Interviewer: The target is the heme-degrading monooxygenase HmoA from Pseudomonadota: MTEPSDNSRIYRLDKFVVPNPARGEFLARVRETHQLLKELPGFIRDFLMERSHTDDSFILVTLVEWQDEESIRNARAAVMDMHRKTEFDTREILARLGIEADIGNYRIAGD

The starting binder is this nanobody, numbered sequentially along its chain: QLQLVESGGGLVQAGGSLRLSCTASGSTDWMGWFRQGPGKEREFVASIIISNGKTYYADSVKGRFTISRDNAKNTLYLQMNSLKSEDTAVYYCAAVAAGNEFIVKLHWGKGTRVTVSS

Modelled complex:
């Protein structure tokens, strides 16, 4: 049996700059997506975290820990399939609501 | 990097029409129009997804405004009909650059002023 190294874990971290009026619609969508992710193979845990940013905006950080690269690849495919079937477009939602995003997959920093 | 240049604003009587244009300097995945009236926050007006042409409108402009794009000219249009005094605003073109799945950043034009007189 080969156990994954500490570097096998993949962390999807998204940072969003969210105008306050967009809070309700955006958080509802994020929570719905994270409920789907919890059911997928290789999901380990998630966090939704926020802080104030300006008087008119806040920062939302979403973090999902995946067992390995294959798990996050399969999750991406599942989310894209769901979006296609429901005619949902993430870029449209972000742009229309004025939300800027920085999206990335991370490994634990190595030596 | 991505540059957006609007044109077509002006003074128009209520009930009239005006067409705004926005030319992008590069490829986009999404383009749209926002507006900001005096003393108000910037609000969404209309948008188009470049890959499939699907359009979206704010409720306040449905049936009166039409968004379209000329792919050959890389130009976005907003046809504004049945204009009302409430439509008075600076109209901003916005876009998301194509090809970057990691960063969603709105690029903004400088805006074009529309004044609707009664």
């Amino acid at each position: 049996m080969t156990e994954p190294s500490d570097n096998s874990r993949i962390y999807r971290l998204d940072k969003f700059v969210v105008p306050n009026p967009a809070r309700g619609e955006f958080l509802a969508r994020v929570r719905e997506t994270h409920q789907l992710l919890k059911e997928l193979p290789g999901f380990i845990r998630d966090f939704l975290m926020e802080r104030s940013h300006t008087d008119d905006s806040f920062i939302l950080v979403t973090l999902v820990e995946w067992q390995d690269e294959e798990s996050i690849r399969n999750a991406r495919a599942a989310v894209m399939d769901m979006h296609r079937k429901t005619e949902f477009d993430t870029r449209e939602i972000l742009a229309r609501l004025g939300i800027e995003a920085d999206i990335g997959n991370y490994r634990i920093a190595g030596d | 990097q991505l540059q957006l240049v609007e044109s077509g604003g002006g003074l128009v009587q209520a009930g009239g029409s005006l067409r705004l244009s926005c030319t992008a300097s590069g490829s986009t995945d999404w383009m749209g129009w926002f507006r900001q009236g005096p003393g108000k926050e910037r609000e969404f007006v209309a948008s188009i997804i470049i890959s499939n042409g699907k359009t979206y409108y704010a409720d306040s402009v449905k049936g009166r405004f039409t968004i379209s794009r000329d792919n050959a000219k890389n130009t976005l249009y907003l046809q504004m009909n049945s204009l009302k005094s409430e439509d008075t605003a600076v109209y901003y073109c916005a876009a998301v650059a194509a090809g970057n799945e990691f960063i969603v950043k709105l690029h903004w034009g400088k805006g074009t002023r529309v004044t609707v007189s009664s």

Designer: All structures and binding changes here are computed predictions, not experimental observations.

Interviewer: The first step changes binder aspartate 29 to glutamate and phenylalanine 102 to aspartate. What happens?

Designer: A predicted gain, so this becomes the parent, the design we build on. Glu29 keeps the salt bridge to target Arg91, and binder Asp102 keeps the backbone hydrogen bond to target Ile103, though both positions lose their packing. Binder Glu101 and Ile103 add backbone bonds to Arg91, and Val104 now rests against it. Neither mutation can be credited alone.

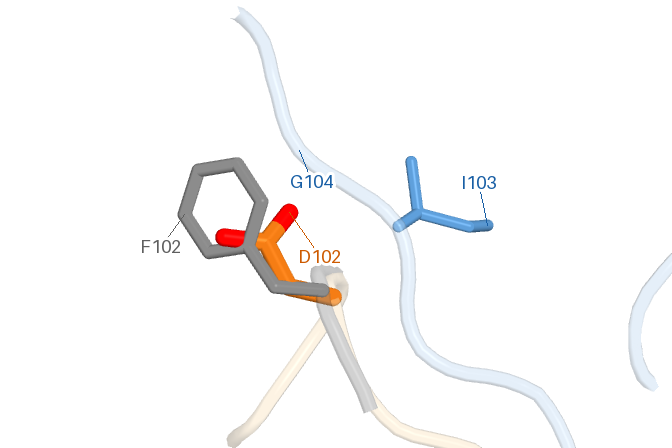
Binder phenylalanine 102 to aspartate, with the old side chain gray, the new one orange, and target Ile103 and Gly104 blue. Here and below, any dashes link polar atoms that lie close in one sampled model; the text follows the consensus of the predictions, so the two can differ.

Interviewer: What about binder isoleucine 103 to aspartate with valine 104 to proline?

Designer: That gives a large predicted loss, with no reliable placement on the target. In the parent, binder Ile103 lies against target Asp102, and Val104 pairs its backbone with target Ala101. Aspartate could bring charge repulsion and proline lacks an amide hydrogen to donate, so either might be responsible.

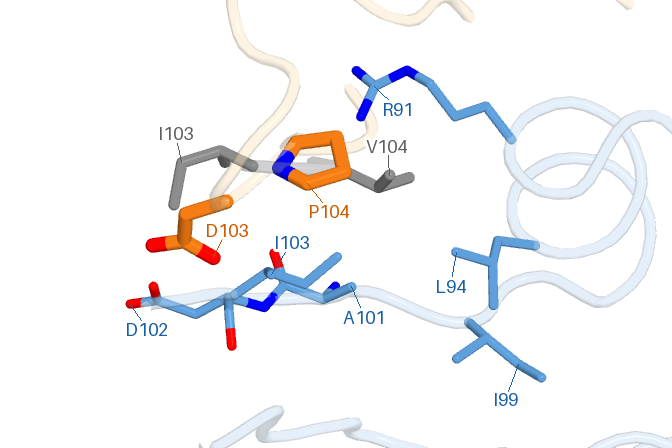
Binder isoleucine 103 to aspartate and valine 104 to proline, overlaid on the parent's pose near target Ala101 and Asp102.

Interviewer: And binder leucine 106 to phenylalanine?

Designer: The predicted loss is large. The ring keeps leucine's contacts and adds packing against target Ile99 and Glu100. However, binder Trp30 loses target Glu92, while Asn100 and Val104 lose target Arg91. The extra bulk may displace the surrounding interface.

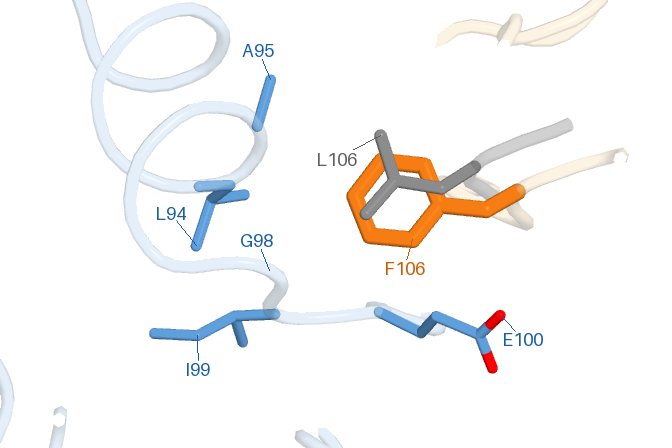
Binder leucine 106 to phenylalanine, beside target Ala95, Gly98, Ile99 and Glu100.

Interviewer: How does binder isoleucine 103 to asparagine fare?

Designer: It brings a large predicted loss, and the binding arrangement becomes uncertain. Isoleucine lies against target Asp102 and bonds through its backbone to target Arg91. A short polar side chain may offer too little packing there.

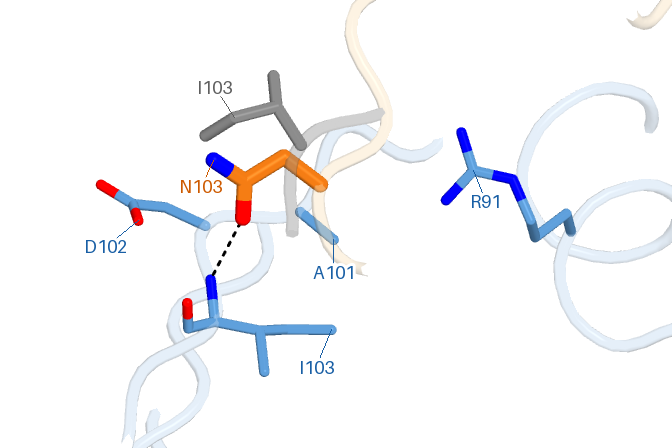
Binder isoleucine 103 to asparagine, near target Arg91 and Asp102.

Interviewer: What does binder glutamate 101 to proline do?

Designer: It yields a predicted gain and joins the parent. Both residues make the same backbone hydrogen bond to target Arg91, so contacts don't explain it. Proline may stiffen the loop in a suitable shape.

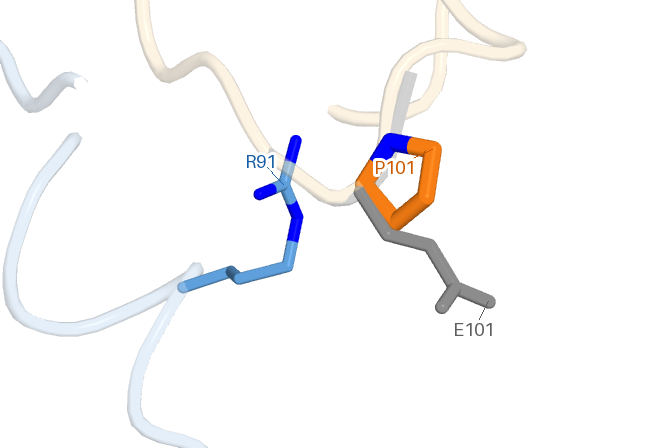
Binder glutamate 101 to proline, beside target Arg91.

Interviewer: Suppose the mutation is binder isoleucine 103 to lysine?

Designer: A gain is predicted, and Lys103 is carried forward. The backbone bond to target Arg91 and packing against target Asp102 both persist. Lysine's long hydrocarbon stem plausibly packs where asparagine cannot, and its charge may suit the acidic neighbor, although no salt bridge appears.

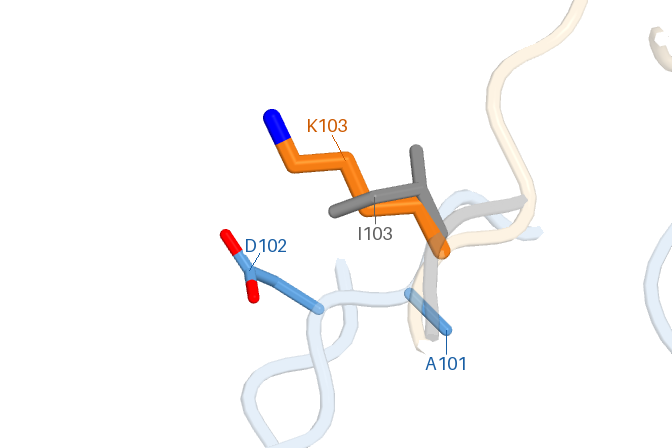
Binder isoleucine 103 to lysine, alongside target Ala101 and Asp102.

Interviewer: How about binder asparagine 100 to glycine plus lysine 105 to phenylalanine?

Designer: Together they cause a large predicted loss, leaving no dependable model of the complex. In the parent, Asn100 bonds through its backbone to target Arg91, and Lys105 only grazes target Glu100. Glycine may loosen the loop, or removing the positive charge may matter.

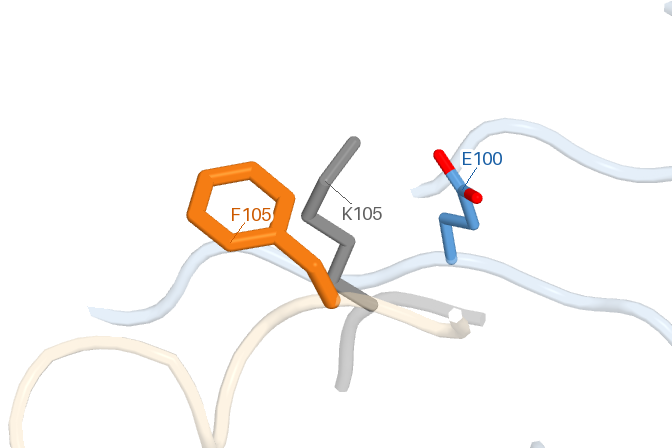
Binder lysine 105 to phenylalanine, superimposed on the parent's pose near target Glu100.

Interviewer: What comes of binder tyrosine 56 to tryptophan with valine 104 to isoleucine?

Designer: A large predicted loss. Position 56 still meets target Glu92, and position 104 still meets target Arg91, Leu94 and Ala101, so the contacts offer no explanation. Both side chains grow, and either could fit less comfortably.

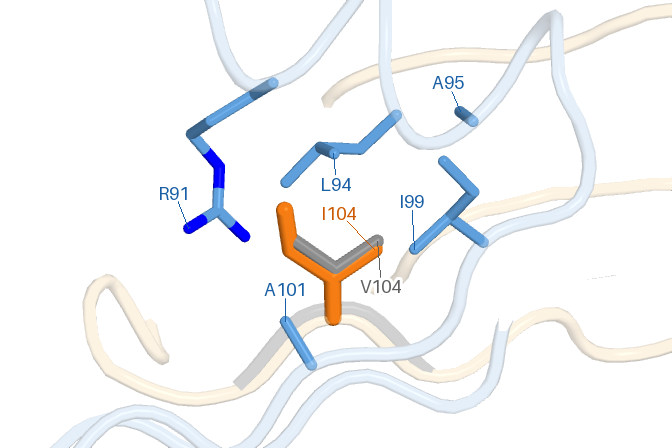
Binder valine 104 to isoleucine, among target Arg91, Leu94 and Ala101.

Interviewer: This step returns binder aspartate 102 to phenylalanine and lysine 103 to isoleucine. The result?

Designer: The prediction is a loss. Phe102 regains packing against target Ile103, and position 103 keeps its contacts. Giving up lysine, which was favored on its own, could account for this, so phenylalanine's role stays unclear.

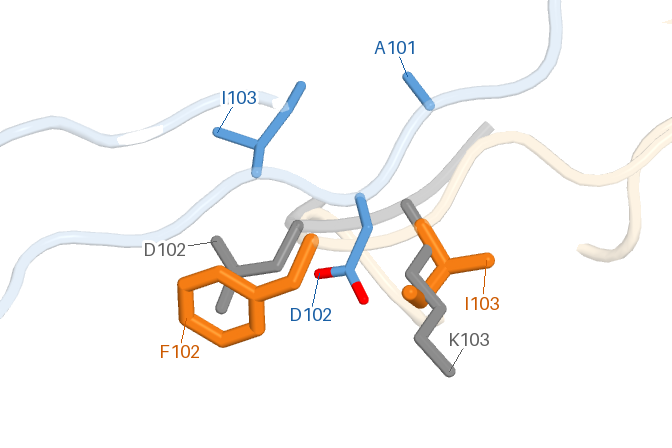
Binder aspartate 102 to phenylalanine and lysine 103 to isoleucine, opposite target Ala101, Asp102 and Ile103.

Interviewer: And binder glutamate 29 to glutamine with lysine 103 to glutamate?

Designer: That pair shows a large predicted loss and cannot be positioned with confidence. Neutral glutamine cannot keep the salt bridge to target Arg91, while glutamate would put a negative charge beside target Asp102. Either could hurt.

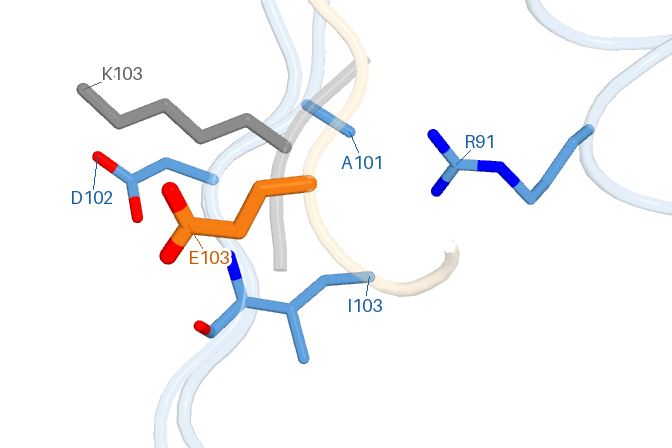
Binder lysine 103 to glutamate, laid over the parent's pose near target Arg91 and Asp102.

Interviewer: What follows from binder aspartate 102 to arginine?

Designer: Predicted binding is essentially unchanged, and the parent keeps aspartate. The backbone bond to target Ile103 survives the charge reversal, suggesting this position works mainly through its main chain.

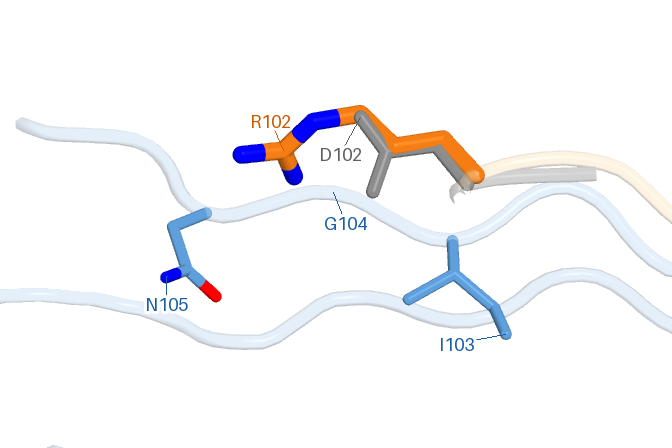
Binder aspartate 102 to arginine, near target Ile103, Gly104 and Asn105.

Interviewer: How does binder valine 104 to phenylalanine compare with the parent?

Designer: It comes out as a large predicted loss. The ring keeps valine's contacts and adds target Ala95. But binder Pro101 and Lys103 lose their backbone bonds to target Arg91, as Leu106 does with target Glu100. The ring probably wedges the loop away.

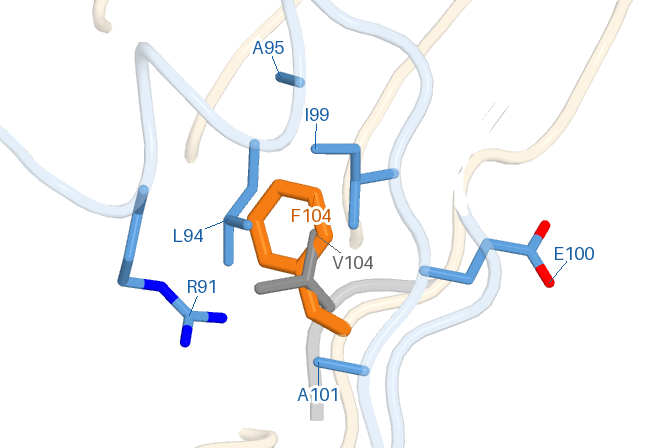
Binder valine 104 to phenylalanine, among target Arg91, Leu94, Ala95 and Ala101.

Interviewer: And binder tyrosine 56 to phenylalanine?

Designer: The prediction stays about level, so tyrosine remains. Either ring rests against target Glu92, which suggests the hydroxyl contributes little.

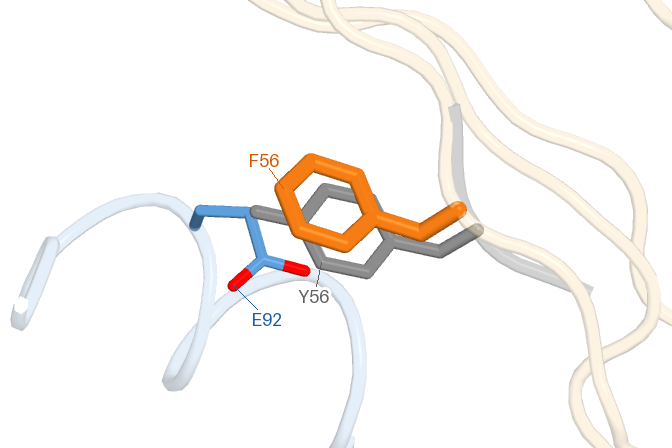
Binder tyrosine 56 to phenylalanine, beside target Glu92.

Interviewer: What about binder tryptophan 30 to tyrosine with leucine 106 to serine?

Designer: A large loss is predicted. Tyr30 still contacts target Glu92 and Ala95, but Ser106 merely brushes Ala95 and gives up target Gly98 and Glu100. Binder Asn100, Pro101 and Lys103 also lose their backbone bonds to target Arg91. New packing, of binder Ile49 against target Asp89 and Lys105 against Glu100, doesn't compensate. Serine may be too small, though its effect isn't isolated.

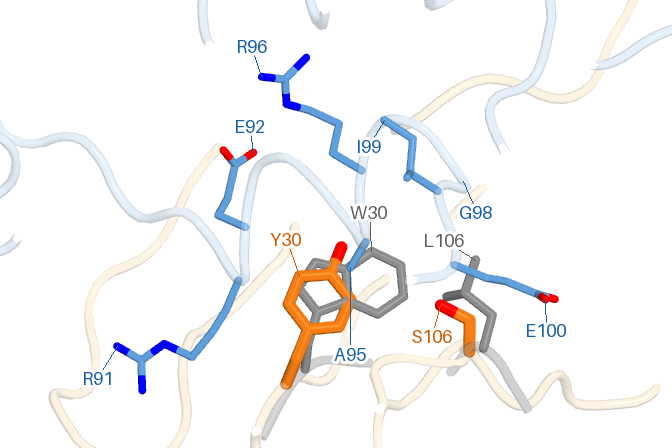
Binder tryptophan 30 to tyrosine and leucine 106 to serine, near target Glu92, Ala95, Gly98 and Glu100.

Interviewer: And pairing binder tryptophan 30 to tyrosine with serine 47 to lysine?

Designer: This too is a large predicted loss, with no trustworthy bound arrangement. The parent's Trp30 lies against target Glu92 and Ala95, while Ser47 just reaches Glu92. Lysine may not fit, or the smaller ring may matter, since both Tyr30 variants lose.

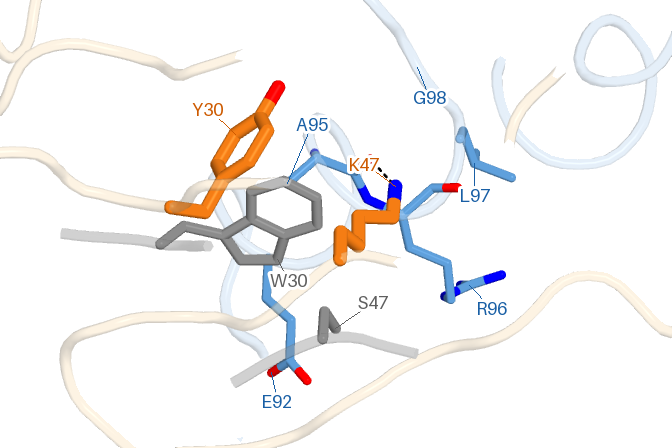
Binder tryptophan 30 to tyrosine and serine 47 to lysine, near target Glu92, Ala95 and Arg96.

Interviewer: What happens with binder isoleucine 49 to leucine and leucine 106 to phenylalanine?

Designer: They give a predicted loss. Position 49 leaves target Glu92 and only skims Asp89, while Phe106 adds packing against target Glu100. Binder Tyr56 picks up target Arg96, but Val104 loses target Arg91, as it does with Phe106 alone. That again suggests crowding by the ring.

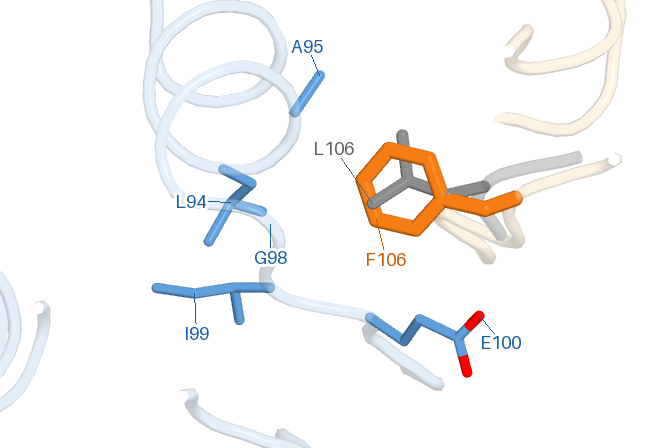
Binder leucine 106 to phenylalanine, alongside target Ala95, Gly98 and Glu100.

Interviewer: Which design is best overall?

Designer: The parent from step six, a large predicted gain over the start, with a confidently modelled interface. It carries aspartate 29 to glutamate, glutamate 101 to proline, phenylalanine 102 to aspartate and isoleucine 103 to lysine.

Its sequence is: QLQLVESGGGLVQAGGSLRLSCTASGSTEWMGWFRQGPGKEREFVASIIISNGKTYYADSVKGRFTISRDNAKNTLYLQMNSLKSEDTAVYYCAAVAAGNPDKVKLHWGKGTRVTVSS

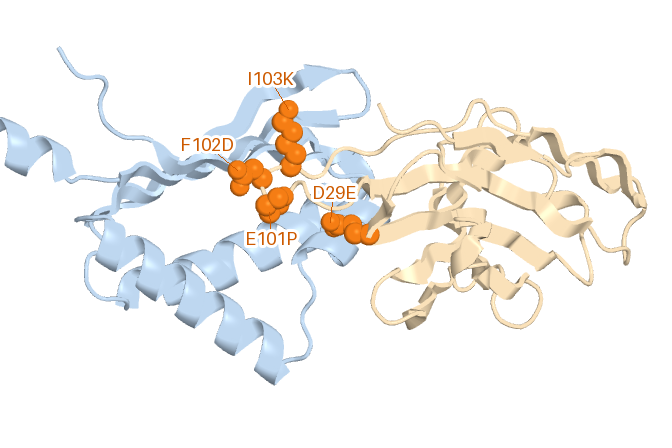
The whole final complex, with the target pale blue, the binder pale orange and side chains that differ from the start as orange spheres.

Interviewer: So what does this target want from a binder?

Designer: The predictions favor a loop, binder residues 100 to 106, whose backbone bonds to the target's helical Arg91 and its strand from Glu100 to Ile103. Within that loop they favor proline at 101, lysine at 103, compact valine at 104 and leucine at 106, while 102 accepts either charge.

Around the target helix, the favored design has binder Glu29 pairing with Arg91, Trp30 covering Glu92 and Ala95, Ile49 and a tyrosine or phenylalanine at 56 meeting Glu92, and the unvaried Phe34 and Phe44 lying against Arg96.

The predictions argue against aromatic rings at binder positions 104 and 106, and against asparagine or, less certainly, acidic residues at 103. Added packing appears not to pay when it costs the loop its backbone hydrogen bonds.